# Substitutions in a nanobody against a GCN5-related N-acetyltransferase

The target was a GCN5-related N-acetyltransferase from Chthoniobacter.

Target sequence: MPSLARPVASLAIRSASEAEIPALRALAEKIWRESYVELLTPGQIDYMLAWMYAPETIARELREGVIWEIAWLDSEMIGFHSCTFEPEPRRLKLNKLYLLPEQQGLGFGQQLLERVHALAAERGAGAVWLQVNKQNARALRAYERAGYAVERSTVFDIGGGYVMDDFILTRAISLP

Starting nanobody, numbered sequentially: EVQLVESGGGLVQAGGSLRLSCVASGISLSFSPLAWYRQPPGNERDWVATIIGDSTNYADSVKGRFTVSRDNAKNTLYLQMNSLEPEDTATYYCWDYDRSIWGQGTLVTVSS

The two are predicted to dock like this:
């Protein structure tokens, strides 16, 4: 059963520019409202989008060296990721990884993760780690298949009556 | 190196005030979701207050008495605690959601 689920198309995955921030924010909103409709209330989605994807926050992160890359299929933005390099210990935090729902299940998520792992290796990071909602079964299965394991659990009150109830997942990165 | 360091704890009489500070190094606190938690002696860590951008939220037990704020120029999170009660006795921790890290804590003791 090898390769039946893999797409023939390859993504172009490249750095976001400040000029692209409005389109990236709009993409994030579309993905969130379609993907989280059964997990989060509309009010919670609004609350989290406001602090996670504020355009001025993204712009500052780009200037401070946070990695933001957009996944392109031809001329269409279909997803993105954001990573932060940590120097001590040397690790890469995967902050965000998202695809349009209609582009999921086609191998594109794997291509984004492979890009993230390549960035980690390029920077000499021995591991990639991330936070994922415990109830996000689809994401958890995808990360497990990609070699991530649960390191620990965490709960963070974000106000407004909402919490982030996450697993912390970690994957070792082989360095050349 | 990424660190959060709390300070400003101490012994205070009921009805008094303290201001706690949490200084970050190796990260910017701007727009990061930040929170104060506290751990009373022999108990679990309880949420106190959260600040995200300009929005603040508080546990019911501290509303009207505690104020969370941040000073981006000093890369510092503050907790102003007024009208302190013996029930506020705890080790106070700051938490940075984006980095998933705690500070080391600062002890507040409120005597009657």
């Amino acid at each position: 059963m090898p390769s039946l689920a893999r797409p023939v198309a390859s993504l172009a995955i490249r750095s976001a520019s400040e000029a692209e921030i409005p389109a990236l924010r709009a993409l994030a909103e579309k993905i969130w409202r379609e993907s989280y409709v059964e997990l989060l209330t509309p009010g919670q989605i609004d609350y989290m989008l406001a602090w996670m994807y504020a355009p001025e926050t993204i712009a500052r992160e780009l200037r401070e060296g946070v990695i933001w890359e957009i996944a392109w299929l031809d001329s269409e933005m279909i997803g993105f990721h954001s990573c932060t390099f940590e120097p001590e210990p040397r690790r890469l935090k995967l902050n965000k990884l998202y695809l349009l729902p209609e582009q999921q299940g086609l191998g594109f998520g794997q291509q984004l993760l492979e890009r993230v792992h390549a960035l980690a290796a390029e920077r000499g990071a021995g591991a990639v780690w991330l936070q994922v909602n415990k109830q996000n079964a689809r994401a958890l299965r995808a990360y497990e298949r990609a070699g991530y394991a649960v390191e620990r659990s965490t709960v963070f009150d974000i106000g407004g009556g909402y919490v982030m109830d996450d697993f912390i997942l970690t994957r070792a990165i082989s360095l050349p | 190196e990424v660190q959060l360091v709390e300070s400003g704890g101490g012994l205070v009489q009921a009805g008094g005030s303290l201001r706690l500070s949490c200084v970050a190094s190796g990260i910017s606190l701007s727009f990061s979701p930040l929170a104060w938690y506290r751990q009373p002696p022999g108990n679990e860590r309880d949420w106190v207050a959260t600040i995200i951008g300009d929005s603040t939220n508080y546990a019911d037990s501290v509303k009207g008495r505690f104020t969370v704020s941040r000073d981006n120029a000093k890369n510092t999170l503050y907790l102003q605690m007024n009208s302190l009660e013996p029930e506020d006795t705890a080790t106070y921790y700051c938490w940075d959601y984006d980095r998933s890290i705690w500070g080391q804590g600062t002890l507040v003791t409120v005597s009657s």

All structures and outcomes described here were predicted computationally, and none was measured.

## Trial 1: S28T

S28T, in CDR1, was predicted to be harmless but no improvement, and the starting design remained the parent sequence. Serine and threonine both only grazed target Glu64, so the extra methyl group probably had little to engage.

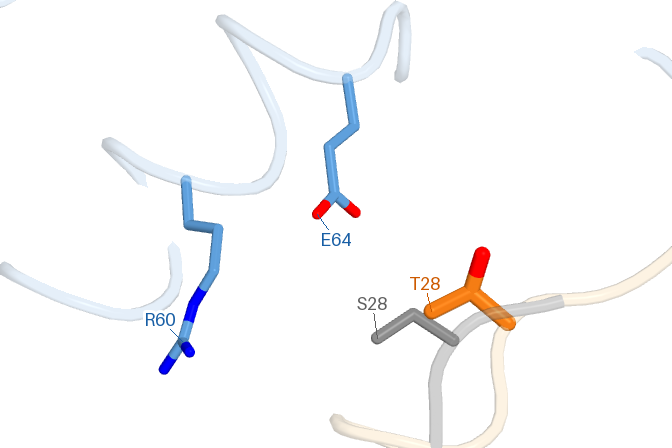
S28T beside target Arg60 and Glu64, with the old side chain gray, the new one orange and target residues blue. In every panel, a dashed line is a polar contact in that particular model; the description keeps to bonds found in a majority of the models.

## Trial 2: S55I/D98G

S55I/D98G underperformed in silico. Binder Ser55 had brushed target Tyr47, while binder Asp98 had made a backbone hydrogen bond to target Lys93 and sat near the like-charged Glu61. The variant could not be placed reliably. Glycine may have loosened CDR3, but neither substitution was tested alone.

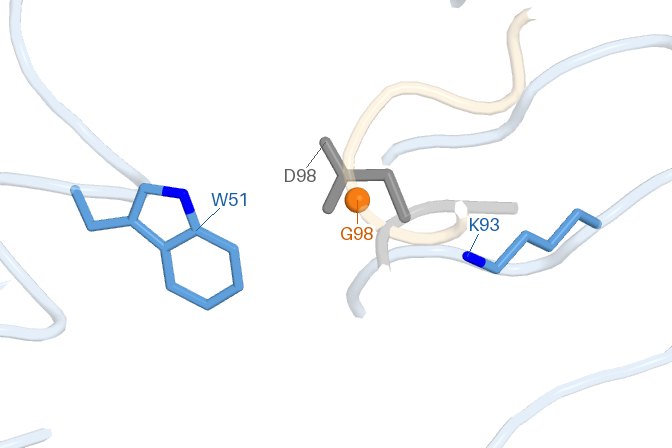
D98G with target Trp51 and Lys93.

## Trial 3: N57F

N57F, in CDR2, gave a poorer predicted binder. The asparagine had rested against target Gly159 and hydrogen-bonded to the backbone of Gly160. A phenyl ring cannot make that bond, which may explain why no dependable binding mode emerged.

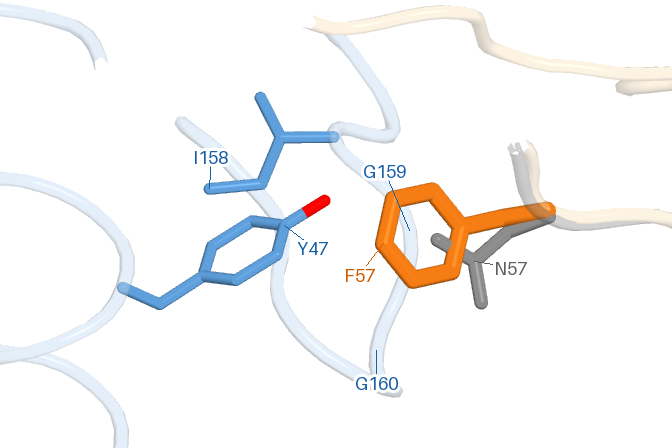
N57F overlaid on the parent pose, near target Tyr47, Gly159 and Gly160.

## Trial 4: S28T/I52E

The pair S28T/I52E was predicted to be harmful and left the complex uncertain. Since S28T alone had been neutral, the likely cause was I52E in CDR2. The isoleucine had packed against target Tyr47, Trp51 and Ile158, a hydrophobic patch where burying a carboxylate would be costly.

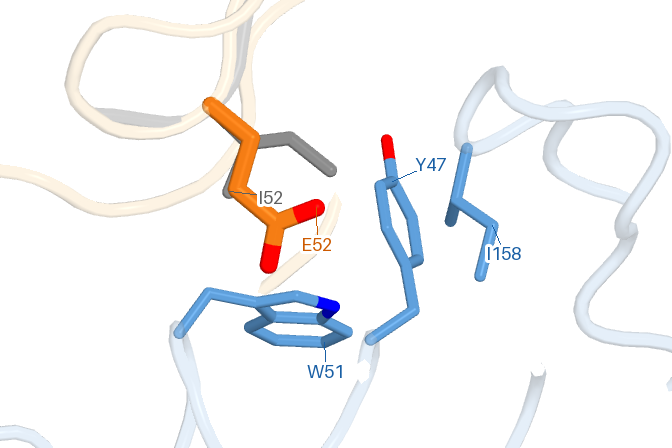
I52E overlaid on the parent pose, with target Tyr47, Trp51 and Ile158.

## Trial 5: A35M

With A35M in CDR1, the nanobody underperformed in silico. The small alanine had lain against target Phe156, and the variant found no convincing fit, perhaps because methionine needed more room.

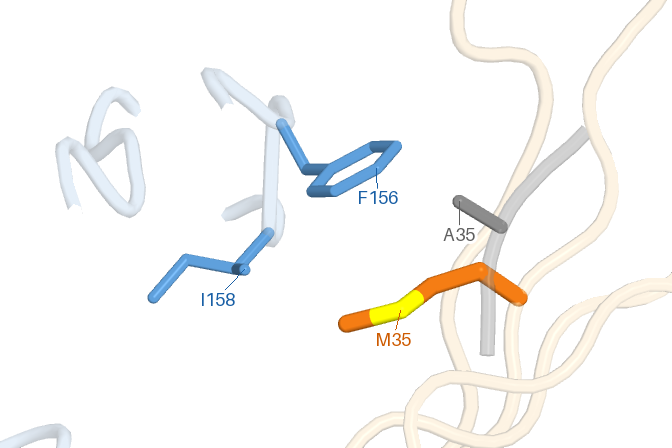
A35M beside target Phe156 and Ile158.

## Trial 6: R99I

The CDR3 variant R99I was a poorer predicted binder, with no reliable placement. The arginine had only skimmed target Glu86 and Trp129, so its contacts did not explain the loss.

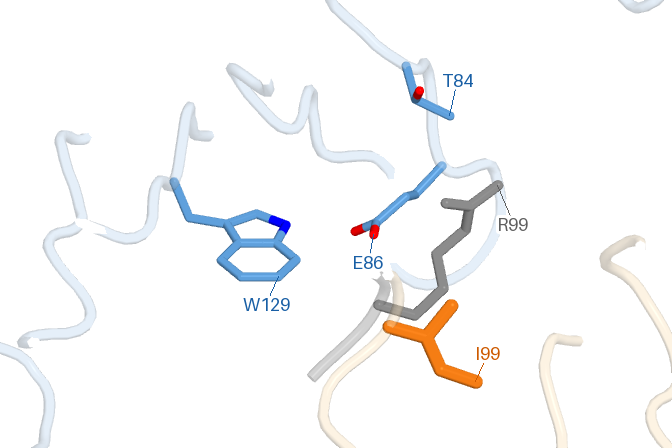
R99I overlaid on the parent pose, near target Glu86 and Trp129.

## Trial 7: Y97A

Y97A, in CDR3, was predicted to be harmful. The tyrosine had packed against target Trp51, Gln131, Phe156 and Met164, hydrogen-bonding to Asp166 and, through the backbone, to Gln131. Alanine gave no trustworthy pose, plausibly because it offered neither much packing nor a polar group.

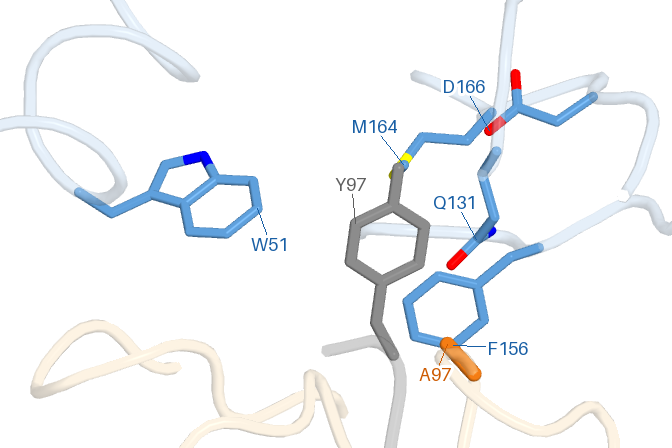
Y97A among target Trp51, Gln131, Phe156, Met164 and Asp166.

## Trial 8: Y97N

Y97N outperformed the parent sequence in silico and was carried forward. Asparagine kept the contact with target Phe156 and formed a hydrogen bond to Thr154, giving up the tyrosine's other partners.

The nanobody also shifted. Its Phe31 exchanged target Thr57 for Val66, and its Asp98 settled against target Lys93, while its Pro33 and Ile52 parted from target Trp51 and Tyr47, respectively. The benefit may therefore have come from the new seating as well as the new bond.

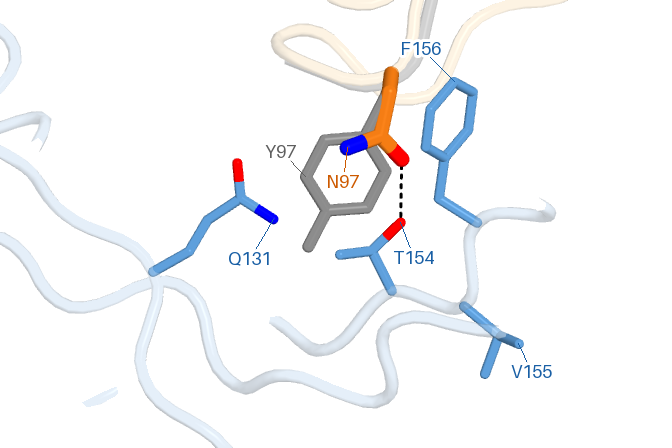
Y97N with the old binder overlaid on the new pose, near target Gln131, Thr154 and Phe156.

## Trial 9: D54P

Introducing D54P into CDR2 produced a poorer predicted binder. The aspartate had packed against target Arg60 and formed a salt bridge with it, whereas proline scarcely reached target Thr57. Lost contact and a constrained backbone could both have contributed.

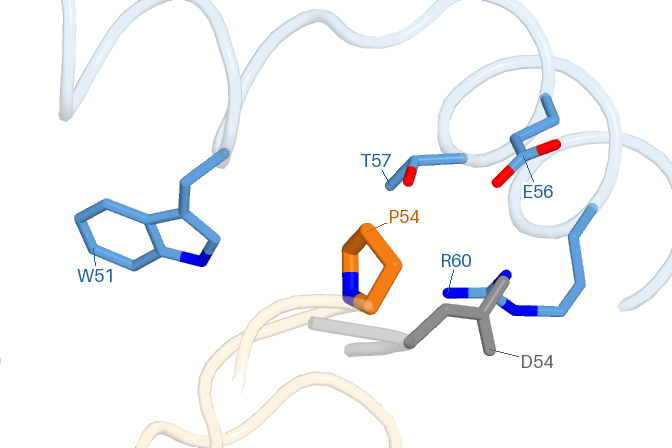
D54P near target Thr57 and Arg60.

## Trial 10: F31Q

F31Q, in CDR1, made little difference in silico and was not kept. Glutamine preserved the packing against target Val66 and Thr84, though not Glu64, suggesting that this site did not require a ring.

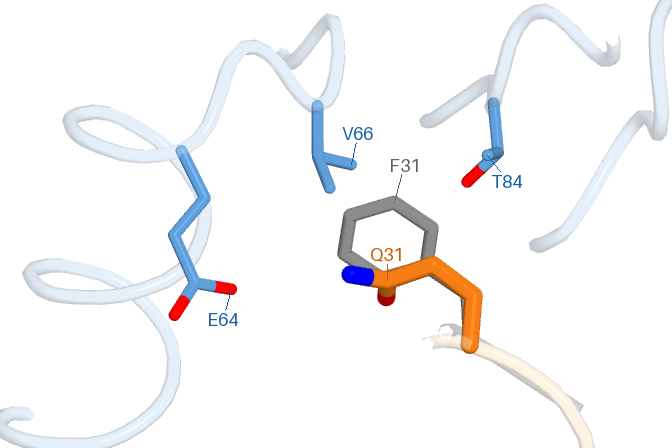
F31Q with target Glu64, Val66 and Thr84.

## Trial 11: D54Y/S55F

D54Y/S55F was a far better predicted binder and became the parent sequence. Binder Tyr54 gave up the salt bridge but lay against target Arg60 and Glu64, hydrogen-bonding to the latter. Binder Phe55 reached both Tyr47 and Trp51 of the target, where serine had packed only against Trp51. Covering these helical aromatic residues plausibly helped, although this trial alone could not apportion the gain.

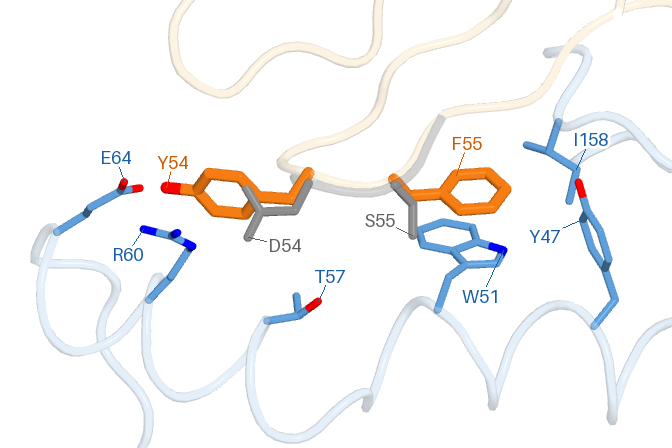
D54Y/S55F with target Tyr47, Trp51, Arg60 and Glu64.

## Trial 12: R99H

R99H was predicted to be helpful and joined the parent sequence. Arginine had made glancing contact with target Glu86 and Arg152, and histidine did likewise with Arg91 and Arg152. Less positive charge near those arginines might have helped, but uncharged isoleucine had fared poorly in the starting design, so the cause remained unclear.

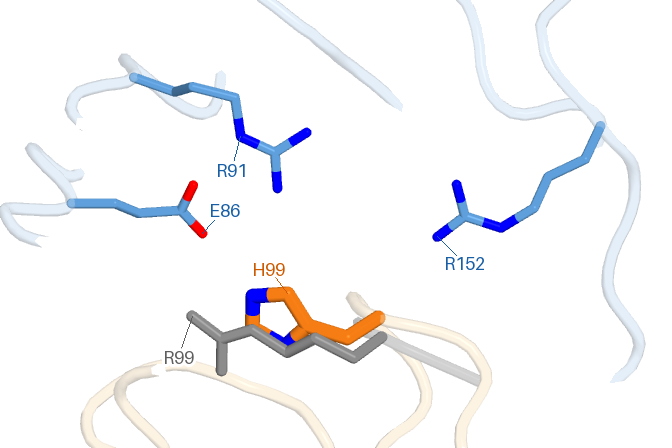
R99H near target Glu86, Arg91 and Arg152.

## Trial 13: I27M

The CDR1 substitution I27M was predicted to be harmless, without a gain, and was set aside. Isoleucine had hardly met target Glu88, and methionine made no consistent contact, as might be expected at the edge of an interface.

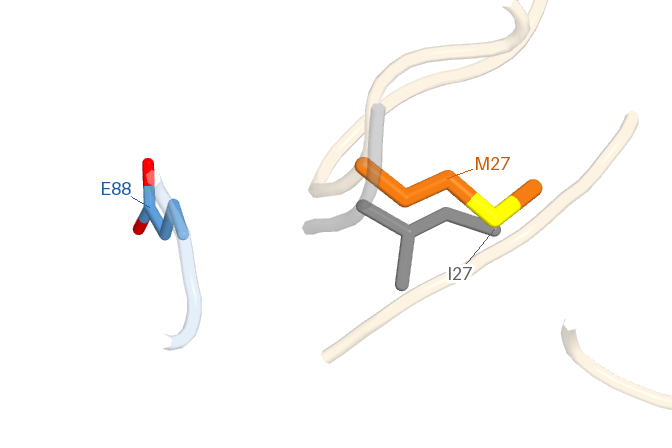
I27M with target Glu88.

## Trial 14: Y54K/N97Q

Y54K/N97Q underperformed severely in silico, yielding no credible complex. Lysine replaced a ring that had contacted target Arg60 and Glu64, and Arg60 may have repelled it. Glutamine, one methylene longer than asparagine, may have disturbed the fit at target Thr154 and Phe156. The two effects could not be separated.

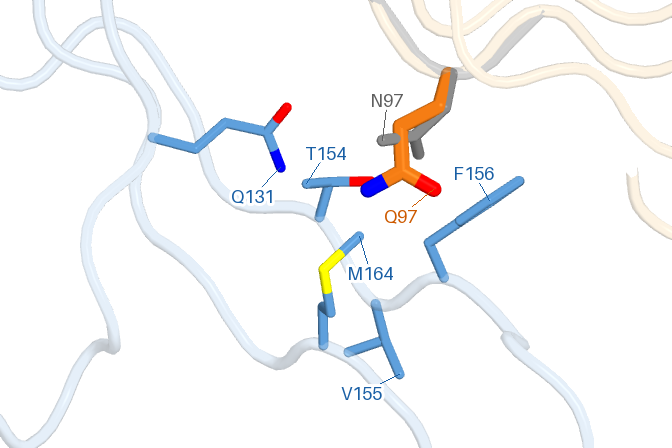
N97Q overlaid on the parent pose, near target Gln131, Thr154 and Phe156.

## Trial 15: P33W/Y54K

Combining P33W with Y54K gave a far poorer predicted binder, whose position was unresolved. Binder Pro33 had sat against target Phe156, where tryptophan might not fit, and the tyrosine that bonded to target Glu64 was again removed. Y54K was common to this trial and the previous one, but was never isolated.

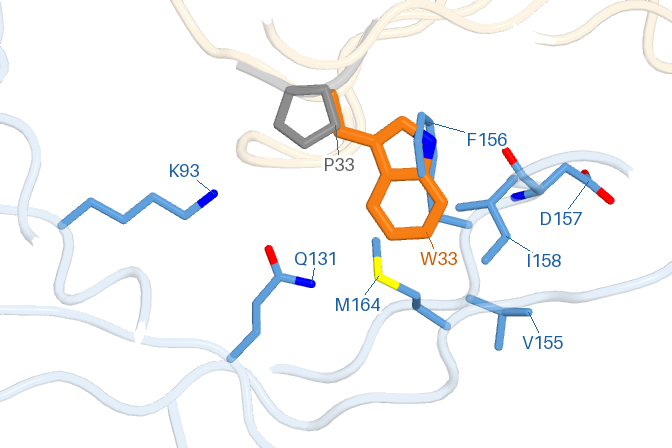
P33W overlaid on the parent pose, near target Phe156, Asp157 and Ile158.

## Trial 16: F55G

F55G was predicted to be very harmful. Glycine made a backbone hydrogen bond to target Trp51, but the packing against Tyr47 and Trp51 disappeared. The bond apparently could not replace the ring's hydrophobic surface.

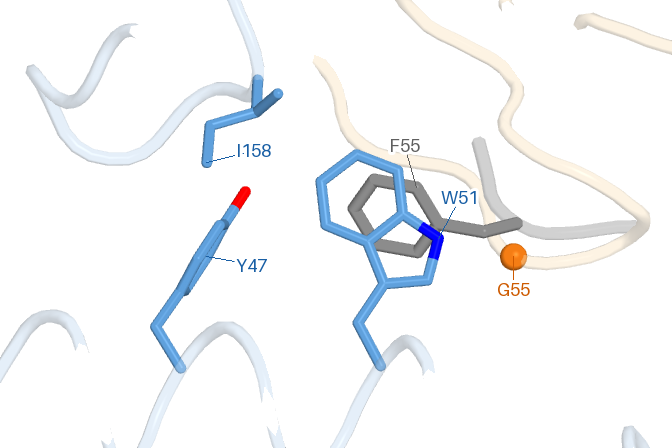
F55G with target Tyr47, Trp51 and Ile158.

## Trial 17: F55Q

F55Q underperformed by a wide margin in silico. Glutamine still leaned on target Trp51 but lost Tyr47, and a new contact between binder Ile52 and target Ile158 did not compensate. The site seemed to favor a nonpolar group spanning both target rings.

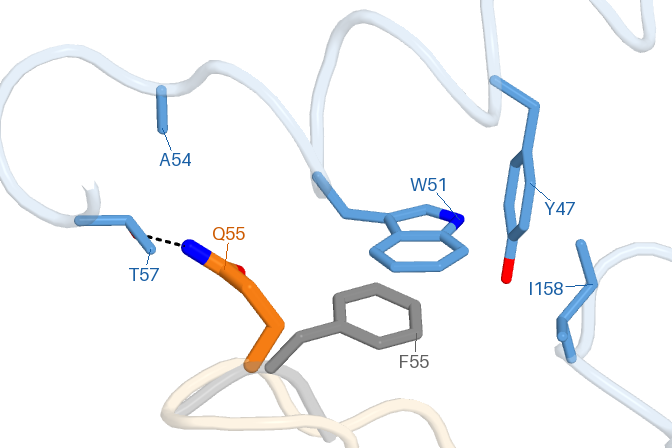
F55Q with target Tyr47, Trp51 and Ile158.

## Trial 18: Y54D

The reversion Y54D roughly matched the parent sequence in silico, so tyrosine stayed. Aspartate lost the contacts with target Glu64 but restored the salt bridge to Arg60, apparently an even exchange. Together with the losses at binder position 55, this pointed to S55F as the main source of the gain in trial 11.

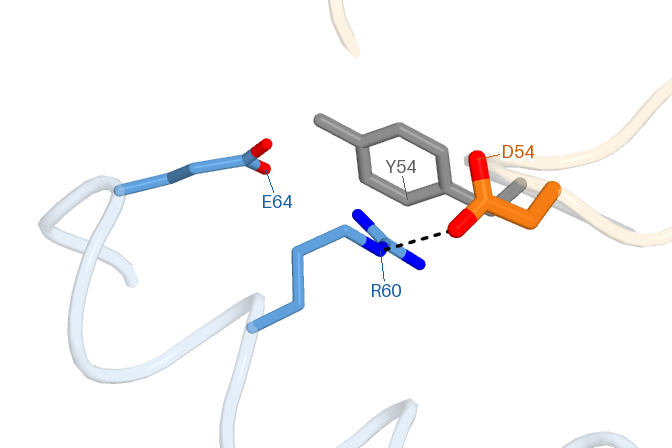
Y54D with target Arg60 and Glu64.

## The resulting design

The best design carried D54Y/S55F/Y97N/R99H. It was a far better predicted binder than the starting nanobody, and its interface was modelled with confidence.

Final sequence: EVQLVESGGGLVQAGGSLRLSCVASGISLSFSPLAWYRQPPGNERDWVATIIGYFTNYADSVKGRFTVSRDNAKNTLYLQMNSLEPEDTATYYCWDNDHSIWGQGTLVTVSS

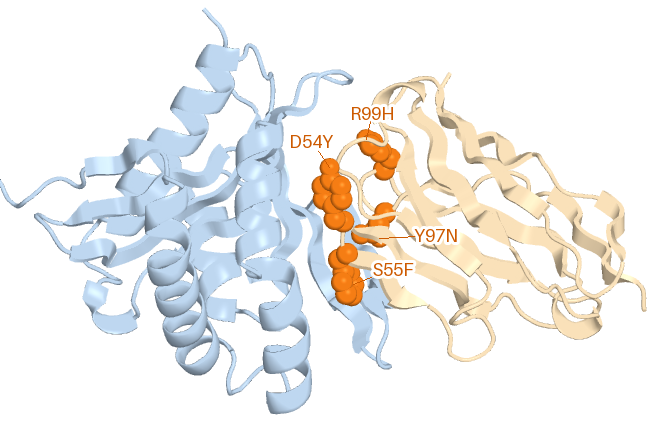
The final complex, with the target pale blue, the binder pale orange and the substituted side chains as orange spheres.

## What the target wants from a binder

The predictions favored covering two aromatic sites. At the first, binder Phe55 spanned target Tyr47 and Trp51, supported by the hydrophobic binder Ile52. At the second, target Phe156 was surrounded by binder Pro33, Ala35, Thr50, Ile52, Trp95 and Asn97. Here alanine was preferred to methionine at position 35, and a short hydrogen-bonding asparagine did best at 97.

Around these sites, the predictions favored polar partners: tyrosine or aspartate at binder position 54 against target Arg60, and asparagine at 57 beside the target's glycine loop. Binder Asp98 paired with target Lys93, and the framework's Tyr37 hydrogen-bonded to target Asp157. Histidine was preferred at binder position 99 for uncertain reasons, while positions 27, 28 and 31 tolerated the substitutions tried.

The binder changes to avoid, by these predictions, were glycine or glutamine at 55, negative charge at 52, proline at 54, alanine at 97, isoleucine at 99, and bulky nonpolar groups at 35 or 57. Lysine at 54, tryptophan at 33, isoleucine at 55, glutamine at 97 and glycine at 98 were also suspect, although each was tested only as part of a pair.